# Side-chain changes in a minibinder against an iron-molybdenum cofactor biosynthesis domain

The target was a dinitrogenase iron-molybdenum cofactor biosynthesis domain-containing protein from Alphaproteobacteria, and the sequence used may represent a single domain of it.

Target sequence: MSAIALPQADRKRWIAVLVARTRRKAVLSPFFSKSDGLLVIDPCSHAREFRQNPERTTEATRELILASGIGRLVCGFIAKPDRDTLSARGIDIRIGSCARSIDALIRDFENLPSA

Starting minibinder, 74 residues: NEEISLEEVKRLVKKMLKLSKKVLNMSEEGSSEEDIEEEKKIKSSLDRIHKKLLRARDKYPDLDGFFEFYDDEN

Modelled complex:
């Protein structure tokens, strides 16, 4: 078996986190609609990619997530229409606490409450 | 039965937004003992609020929509 970098289906094991960030600090955004961007993480290699959300709208946030090709998302509180849209695309959505580090949220993903 | 009111939910949402912004804006470098302890206290409060809002989802499933009105403040 060969590993193929980058088909969108291979990113289903990747975890994305909606974050608010400054120059050197990032925390989980407490609510879905108001993130600075999406931190996309391969939990196996620990590779990380940040994708900006300059519009900071609900629609832009959904588009950013869907374009990333990930299958797992940690976010803050999310409205039912947004949750339903993302879940219909096969994304496993969990609600995290912004009191926890991003690394802790990733390690504990399977124990986080479903959105 | 313990029942969280809509007014209490709105207050908790507003407080979570305020405190999360405070954590994000705290010193990036050279943290003092006082700064570390203050951040720990804020995060403890955030965790308590988070747990209350998780429980409130049964009655208020669209918590994300609550802050839109407060986020438009000047």
């Amino acid at each position: 078996m060969s590993a193929i970098a980058l088909p969108q289906a291979d990113r289903k094991r990747w975890i994305a986190v909606l974050v608010a960030r400054t120059r050197r600090k990032a925390v989980l955004s407490p609510f879905f609609s108001k993130s600075d961007g999406l931190l996309v993480i391969d939990p196996c290699s620990h590779a990380r990619e940040f994708r900006q959300n300059p519009e900071r709208t609900t629609e832009a946030t959904r588009e950013l997530i869907l374009a990333s090709g990930i299958g797992r998302l940690v976010c803050g509180f999310i409205a039912k229409p947004d949750r339903d849209t993302l879940s219909a695309r096969g994304i496993d959505i969990r609600i995290g606490s912004c009191a926890r580090s991003i690394d802790a949220l990733i390690r504990d993903f399977e124990n986080l409450p479903s959105a | 039965n313990e029942e969280i009111s809509l007014e209490e939910v709105k207050r908790l949402v507003k407080k979570m937004l305020k405190l999360s912004k405070k954590v994000l804006n705290m010193s990036e470098e050279g943290s003092s003992e006082e700064d570390i302890e203050e951040e720990k206290k804020i995060k403890s409060s955030l965790d308590r609020i988070h747990k209350k809002l998780l429980r409130a989802r049964d009655k208020y499933p669209d918590l994300d929509g609550f802050f839109e009105f407060y986020d438009d403040e000047n």

The target site included the loop residues P30, F31 and F77, a stretch from I95 to A99, and basic side chains such as K25 and K34. The binder addressed it with three helices. All structures and binding effects described here are a model's plausible estimates, and none was measured. Each mutant was built from, and compared with, the best design up to that point, called the working design.

## Helix 1 and the aromatic patch

Under L24->Y + L53->N + L63->F, predicted affinity for the target dropped sharply. Binder L24, in helix 1, had rested against target A20, R21, T22 and V27. Tyrosine kept only R21 and V27, and the backbone hydrogen bond from binder V23 to target K25 disappeared. N53 and F63 both still reached target F77, but asparagine offered that ring a polar neighbour in place of leucine, a possible further cost.

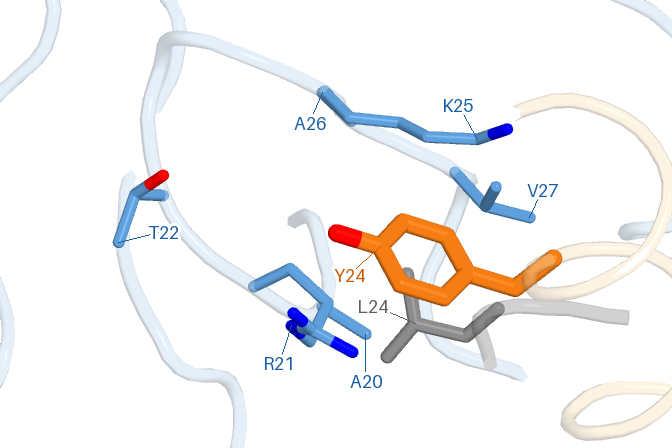
L24->Y beside target A20, R21, T22, K25 and V27, with the old side chain gray, the new one orange and the target blue. Each close-up shows one of several predicted models, with close polar atoms joined by dashes; some don't hold up in repeat predictions, and the text doesn't count them.

With L24->G + E39->I + F67->W, modelled binding was worse. Glycine traded the leucine's packing for a backbone hydrogen bond to target T22, while isoleucine could not maintain the salt bridge from helix 2 to target K25. In helix 3, tryptophan retained target F31 and K34 but lost S33. Any of these losses could have contributed.

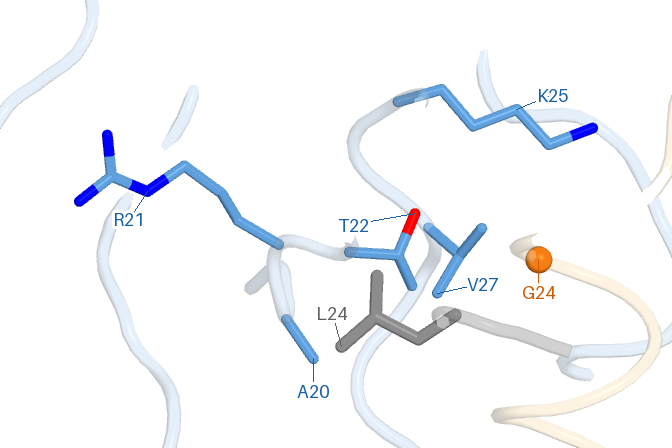
L24->G with target A20, R21, T22, K25 and V27.

When introduced into the binder, E28->K + L53->N + L54->K severely impaired predicted binding. The mutant could not be placed reliably on the target. Binder L53 and L54, in helix 2, had both lain against target F77, with L54 also reaching I95 and P113. Polar replacements plausibly suited this nonpolar surface poorly, whereas the loop residue E28 had only grazed the target.

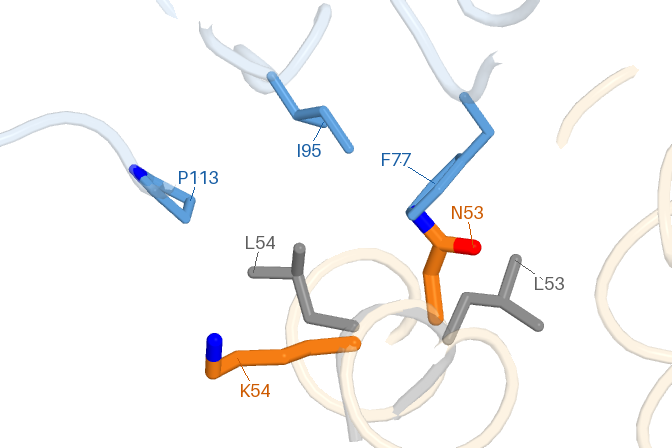
L54->K and L53->N near target F77, I95 and P113, with the mutant laid onto the earlier pose.

Once L24->F + L46->E + D47->I was in the sequence, expected affinity was much lower. The binder shifted, although F24 still met the target around T22 and V27. In helix 2, L46 had covered target C98 and A99; glutamate instead hydrogen-bonded to S97 and the C98 backbone, and I47 made no lasting contact. The new bonds apparently did not offset the disturbance, which included binder K43 leaving target A99.

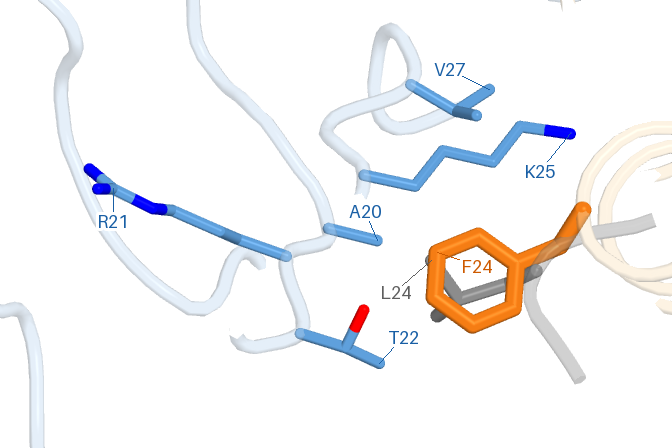
L24->F with target A20, R21, T22, K25 and V27.

It seemed that L17->V + S20->D + V23->A was strongly unfavorable to modelled binding. These helix 1 mutations moved the binder. V17 still touched target F31, but D20 set a charge against nonpolar P30 and F31, probably a poor match. A23 lost the backbone bond to target K25, and binder V13 came away from F31.

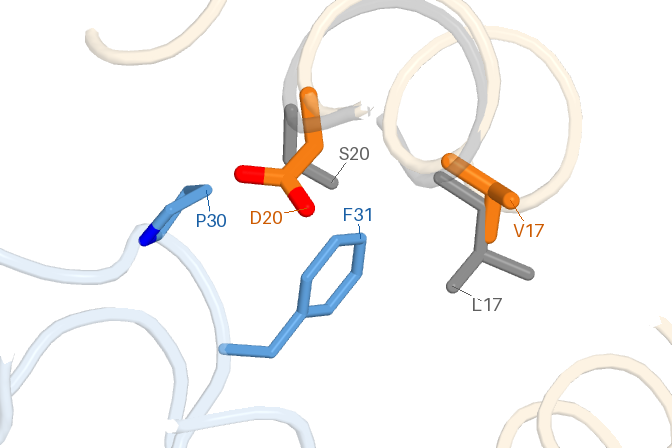
S20->D and L17->V beside target P30 and F31, with the old binder laid onto the new pose.

Under L24->F + R57->F + D64->K, computed affinity fell steeply. Binder D64, in helix 3, had accepted hydrogen bonds from the target's F32 and S33 backbone and the S33 side chain. Lysine, a donor, kept none, although it removed a negative charge near target D82. F57 also gave up the arginine's contact with target I95 and its bond to S114, and F24 lost target R21.

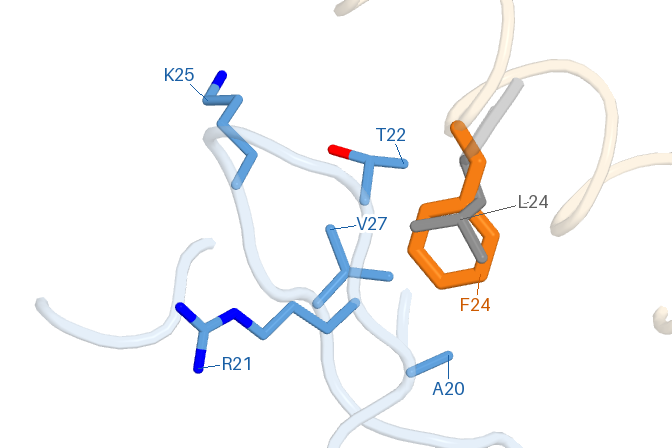
L24->F among target A20, R21, T22, K25 and V27.

## The I95 to A99 stretch and the binder's loops

With M16->Y + E28->Q + D62->K, predicted binding was essentially unaffected. Y16 preserved the methionine's contacts with target P30, F31 and F77 and added a hydrogen bond to the C98 backbone. Q28 reached target K25, but K62 left A79, and binder D64 lost its bonds to the target backbone. Gains and losses may have cancelled, and the starting sequence remained the working design.

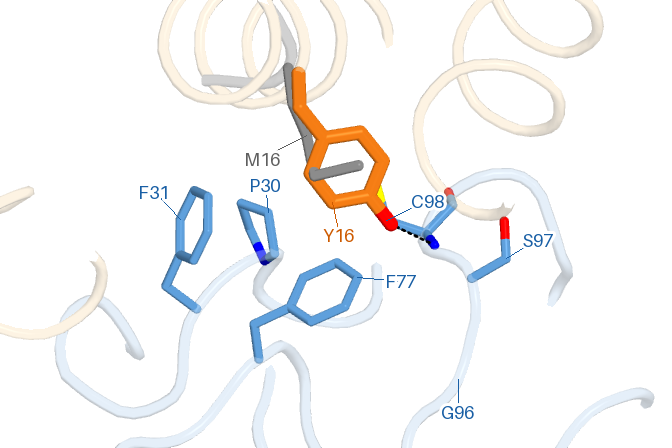
M16->Y with target P30, F31, F77 and C98.

Introducing E28->P + H50->F + E68->L improved predicted binding. Binder H50, in helix 2, had touched only target G96 and S97. Phenylalanine kept both and extended to F77 and I95, where a nonpolar ring would be well accommodated. L68 settled against target S33 and K34, where glutamate had made no stable contact, and P28 met target R24. Binder D47 also gained a hydrogen bond to target S97. The individual contributions could not be separated, and all three mutations entered the working design.

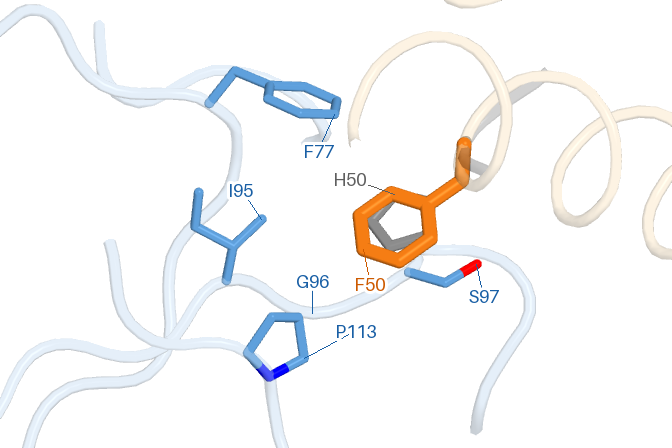
H50->F with target F77, I95, G96, S97 and P113.

With L54->K + P61->E + D64->N in the sequence, expected affinity was lower. The binder moved, and N64 kept none of the aspartate's hydrogen bonds despite its similar shape, suggesting that the charge mattered. K54 still lay against target F77 and P113. A new salt bridge from loop residue E61 to target R83 was not enough to compensate.

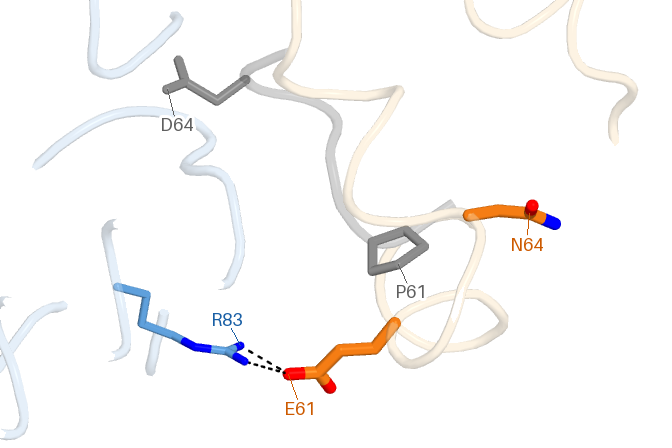
D64->N and P61->E with target R83, the old binder laid onto the new pose.

The combination K43->R + D62->T + N74->S appeared unfavorable to modelled binding. R43 stayed on target A99 and bonded to its backbone, but brought positive charge close to target K25. T62 and S74 made no sustained contact. That repulsion, or the loosening of binder D47 from target S97 and binder L63 from target F77, might explain the decline.

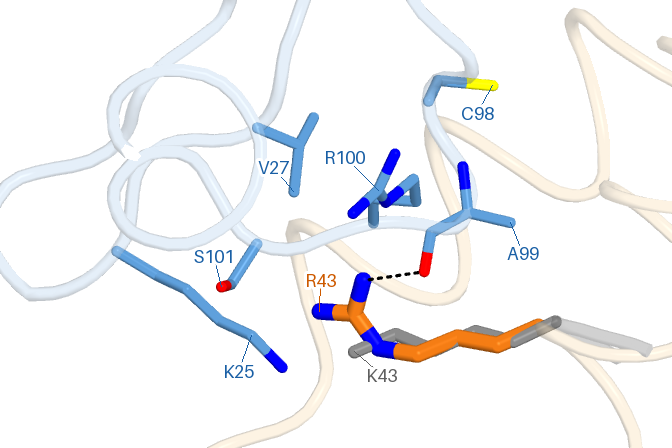
K43->R near target K25, V27, C98 and A99.

## The centre and flanks of the site

Under V13->A + L53->K + L63->D, predicted affinity went down drastically. No dependable bound arrangement emerged. Binder V13 had contacted target F31, while L53 and L63 had both contacted F77. Shortening the first and charging the other two probably stripped these rings of nonpolar partners.

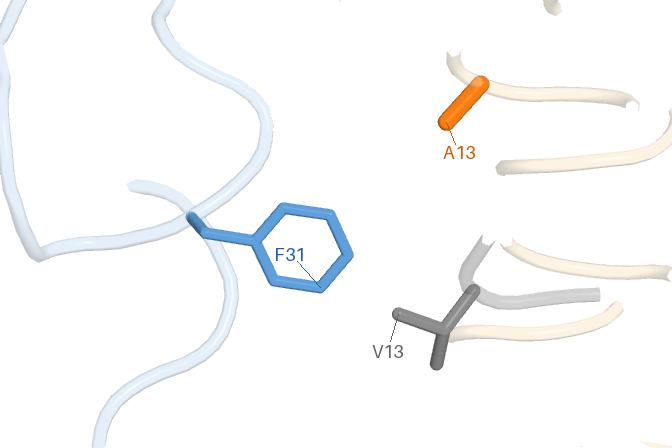
V13->A beside target F31, with the mutant laid onto the earlier pose.

With L24->E + E73->K + N74->H, computed binding was about the same, and the working design was retained. E24 kept only target A20 from the leucine's contacts, while binder positions 73 and 74 stayed clear of the target. The contacts did not explain this tolerance. It nevertheless cautioned against attributing the earlier declines simply to lost packing at position 24.

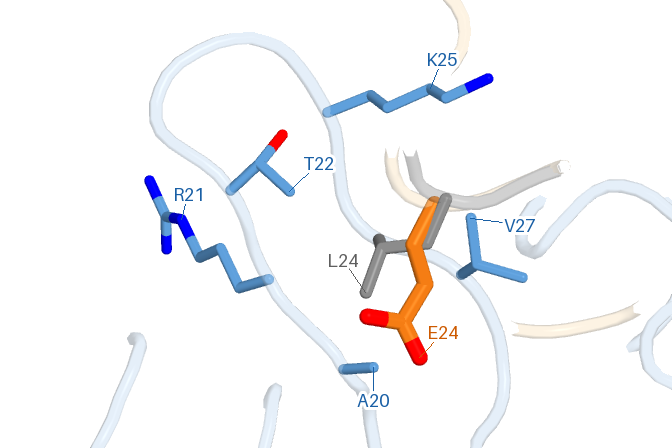
L24->E with target A20, R21, T22, K25 and V27.

When placed in the binder, L46->K + L68->I + N74->D impaired predicted binding. K46 maintained contact with target C98, bonded to its backbone and reached A99, but the bond from binder D47 to target S97 vanished. I68 no longer met target S33 or K34, perhaps because it branches closer to the backbone than leucine. D74 remained outside the interface.

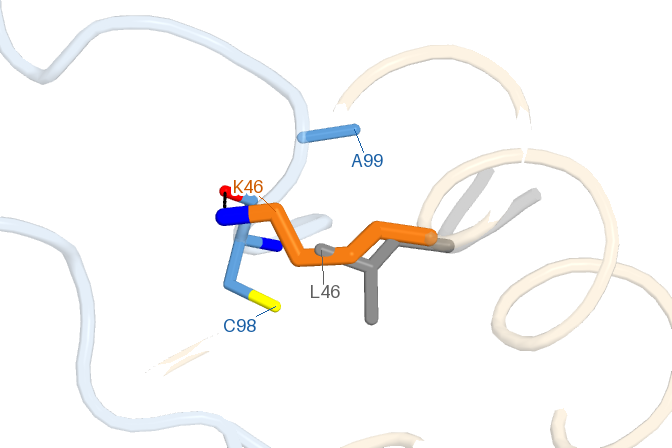
L46->K beside target C98 and A99.

Once N25->Q + E39->R + L53->Y was present, expected affinity was far lower. The complex could not be modelled with confidence. R39 reversed the charge that had paired with target K25, and Y53 may have been too bulky for the leucine's place beside target F77. Binder N25 had only brushed target T22.

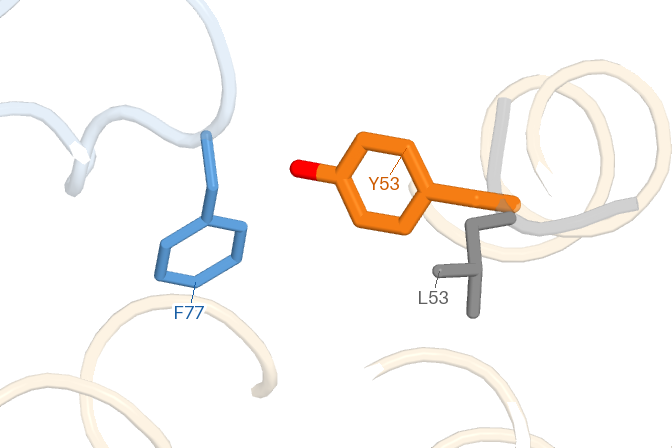
L53->Y beside target F77.

It seemed that N25->Q + E39->I + L53->Q was highly unfavorable to predicted binding. I39 forfeited the salt bridge to target K25, and Q25 made no persistent contact. Q53 still touched target F77, but binder R57 withdrew from it. As with asparagine, a polar amide may have been a poor partner for the ring even while remaining in contact.

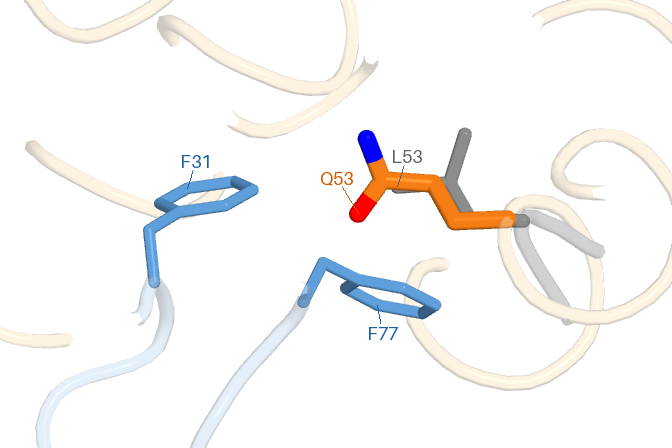
L53->Q with target F31 and F77.

## Helix 3 and the polar rim

Under P28->E + G65->K + F67->A, modelled affinity went up. Binder G65 had offered no side chain; lysine formed a salt bridge with target D82, hydrogen-bonded to T58 and lay against A79. A67 still touched target F31 and K34, so a large ring seemed dispensable there. Restoring E28 gave up the proline's contact with target R24, and binder L68 lost target K34. The lysine offered the likeliest explanation, though it was not tested alone. This mutant became the working design.

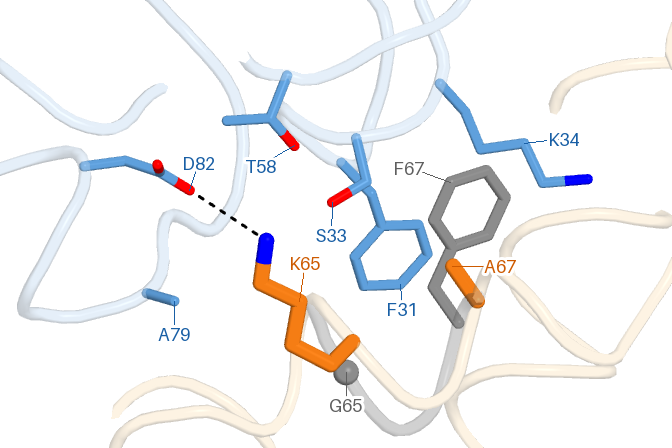
F67->A and G65->K with target F31, S33, K34, T58, A79 and D82.

With L17->M + P61->Y + L68->E, predicted binding was worse. M17 remained on target F31, and Y61 lost the proline's faint contacts. E68 stayed on target S33 and gained a hydrogen bond to T58, but binder K65 lost its own bond to that threonine, possibly through competition. Binder D62 also released the target's K80 backbone.

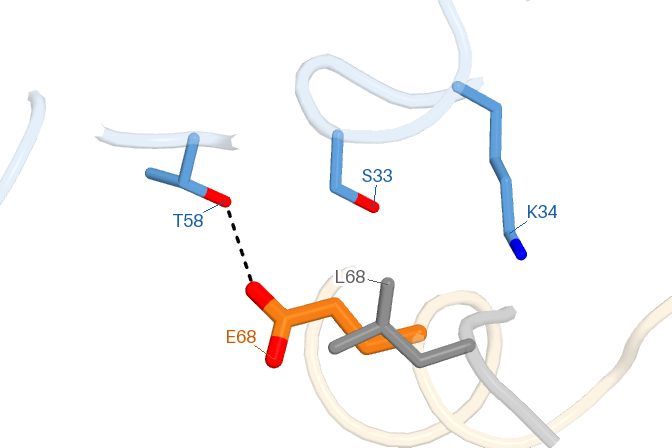
L68->E with target S33, K34 and T58.

Introducing K21->R + D58->K + D62->N had no appreciable effect on predicted binding, and the mutations were not kept. N62 reproduced the aspartate's contact with target A79 and its hydrogen bond to the K80 backbone, so a charge seemed unnecessary there. Binder R21 only skimmed target D36, and K58 did not engage the target.

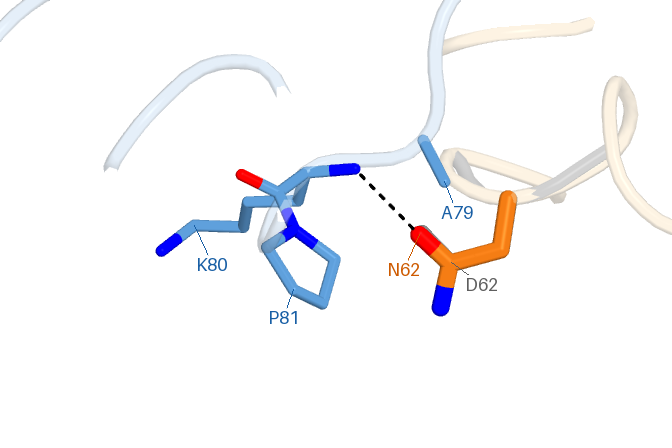
D62->N with target A79, K80 and P81.

## The resulting interface

The best design overall came from P28->E + G65->K + F67->A. It differed from the start by H50->F + G65->K + F67->A + E68->L, had better predicted binding, and formed a confidently modelled interface.

Final sequence: NEEISLEEVKRLVKKMLKLSKKVLNMSEEGSSEEDIEEEKKIKSSLDRIFKKLLRARDKYPDLDKFALFYDDEN

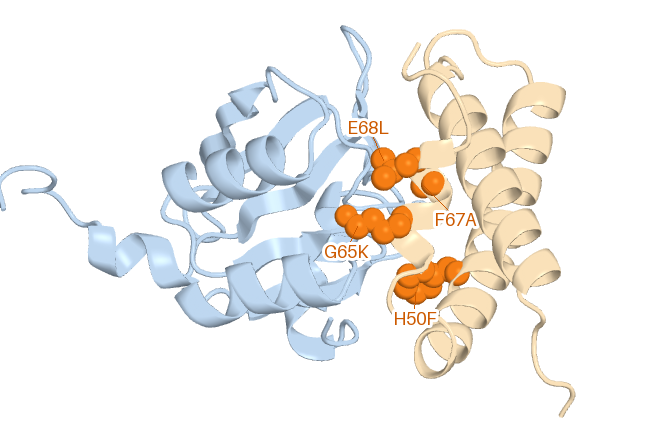
The whole final complex, with the target pale blue, the binder pale orange and side chains differing from the start as orange spheres.

Because mutations always came in groups, the preferences of single positions remained inferences. The predictions favored nonpolar cover for target F31 and F77, supplied by binder V13, M16, L17, F50, L53, L54 and L63. Position 53 gave the most consistent signal: every mutant that replaced its leucine, whether with an amide, a charge or an aromatic ring, had far weaker predicted binding.

Around this centre, the predictions favored aspartate at binder position 64 for the target's F32 and S33 loop, glutamate at 39 for target K25, and lysine at 65 for target D82 and T58. Leucine was preferred at 46 and 68, and alanine sufficed at 67. Position 16 tolerated tyrosine, 24 glutamate and 62 asparagine, while the binder's C-terminal residues offered little. The changes to avoid were polar substitutions against the aromatic patch, added positive charge near target K25 and, less certainly, aromatic rings at binder position 24.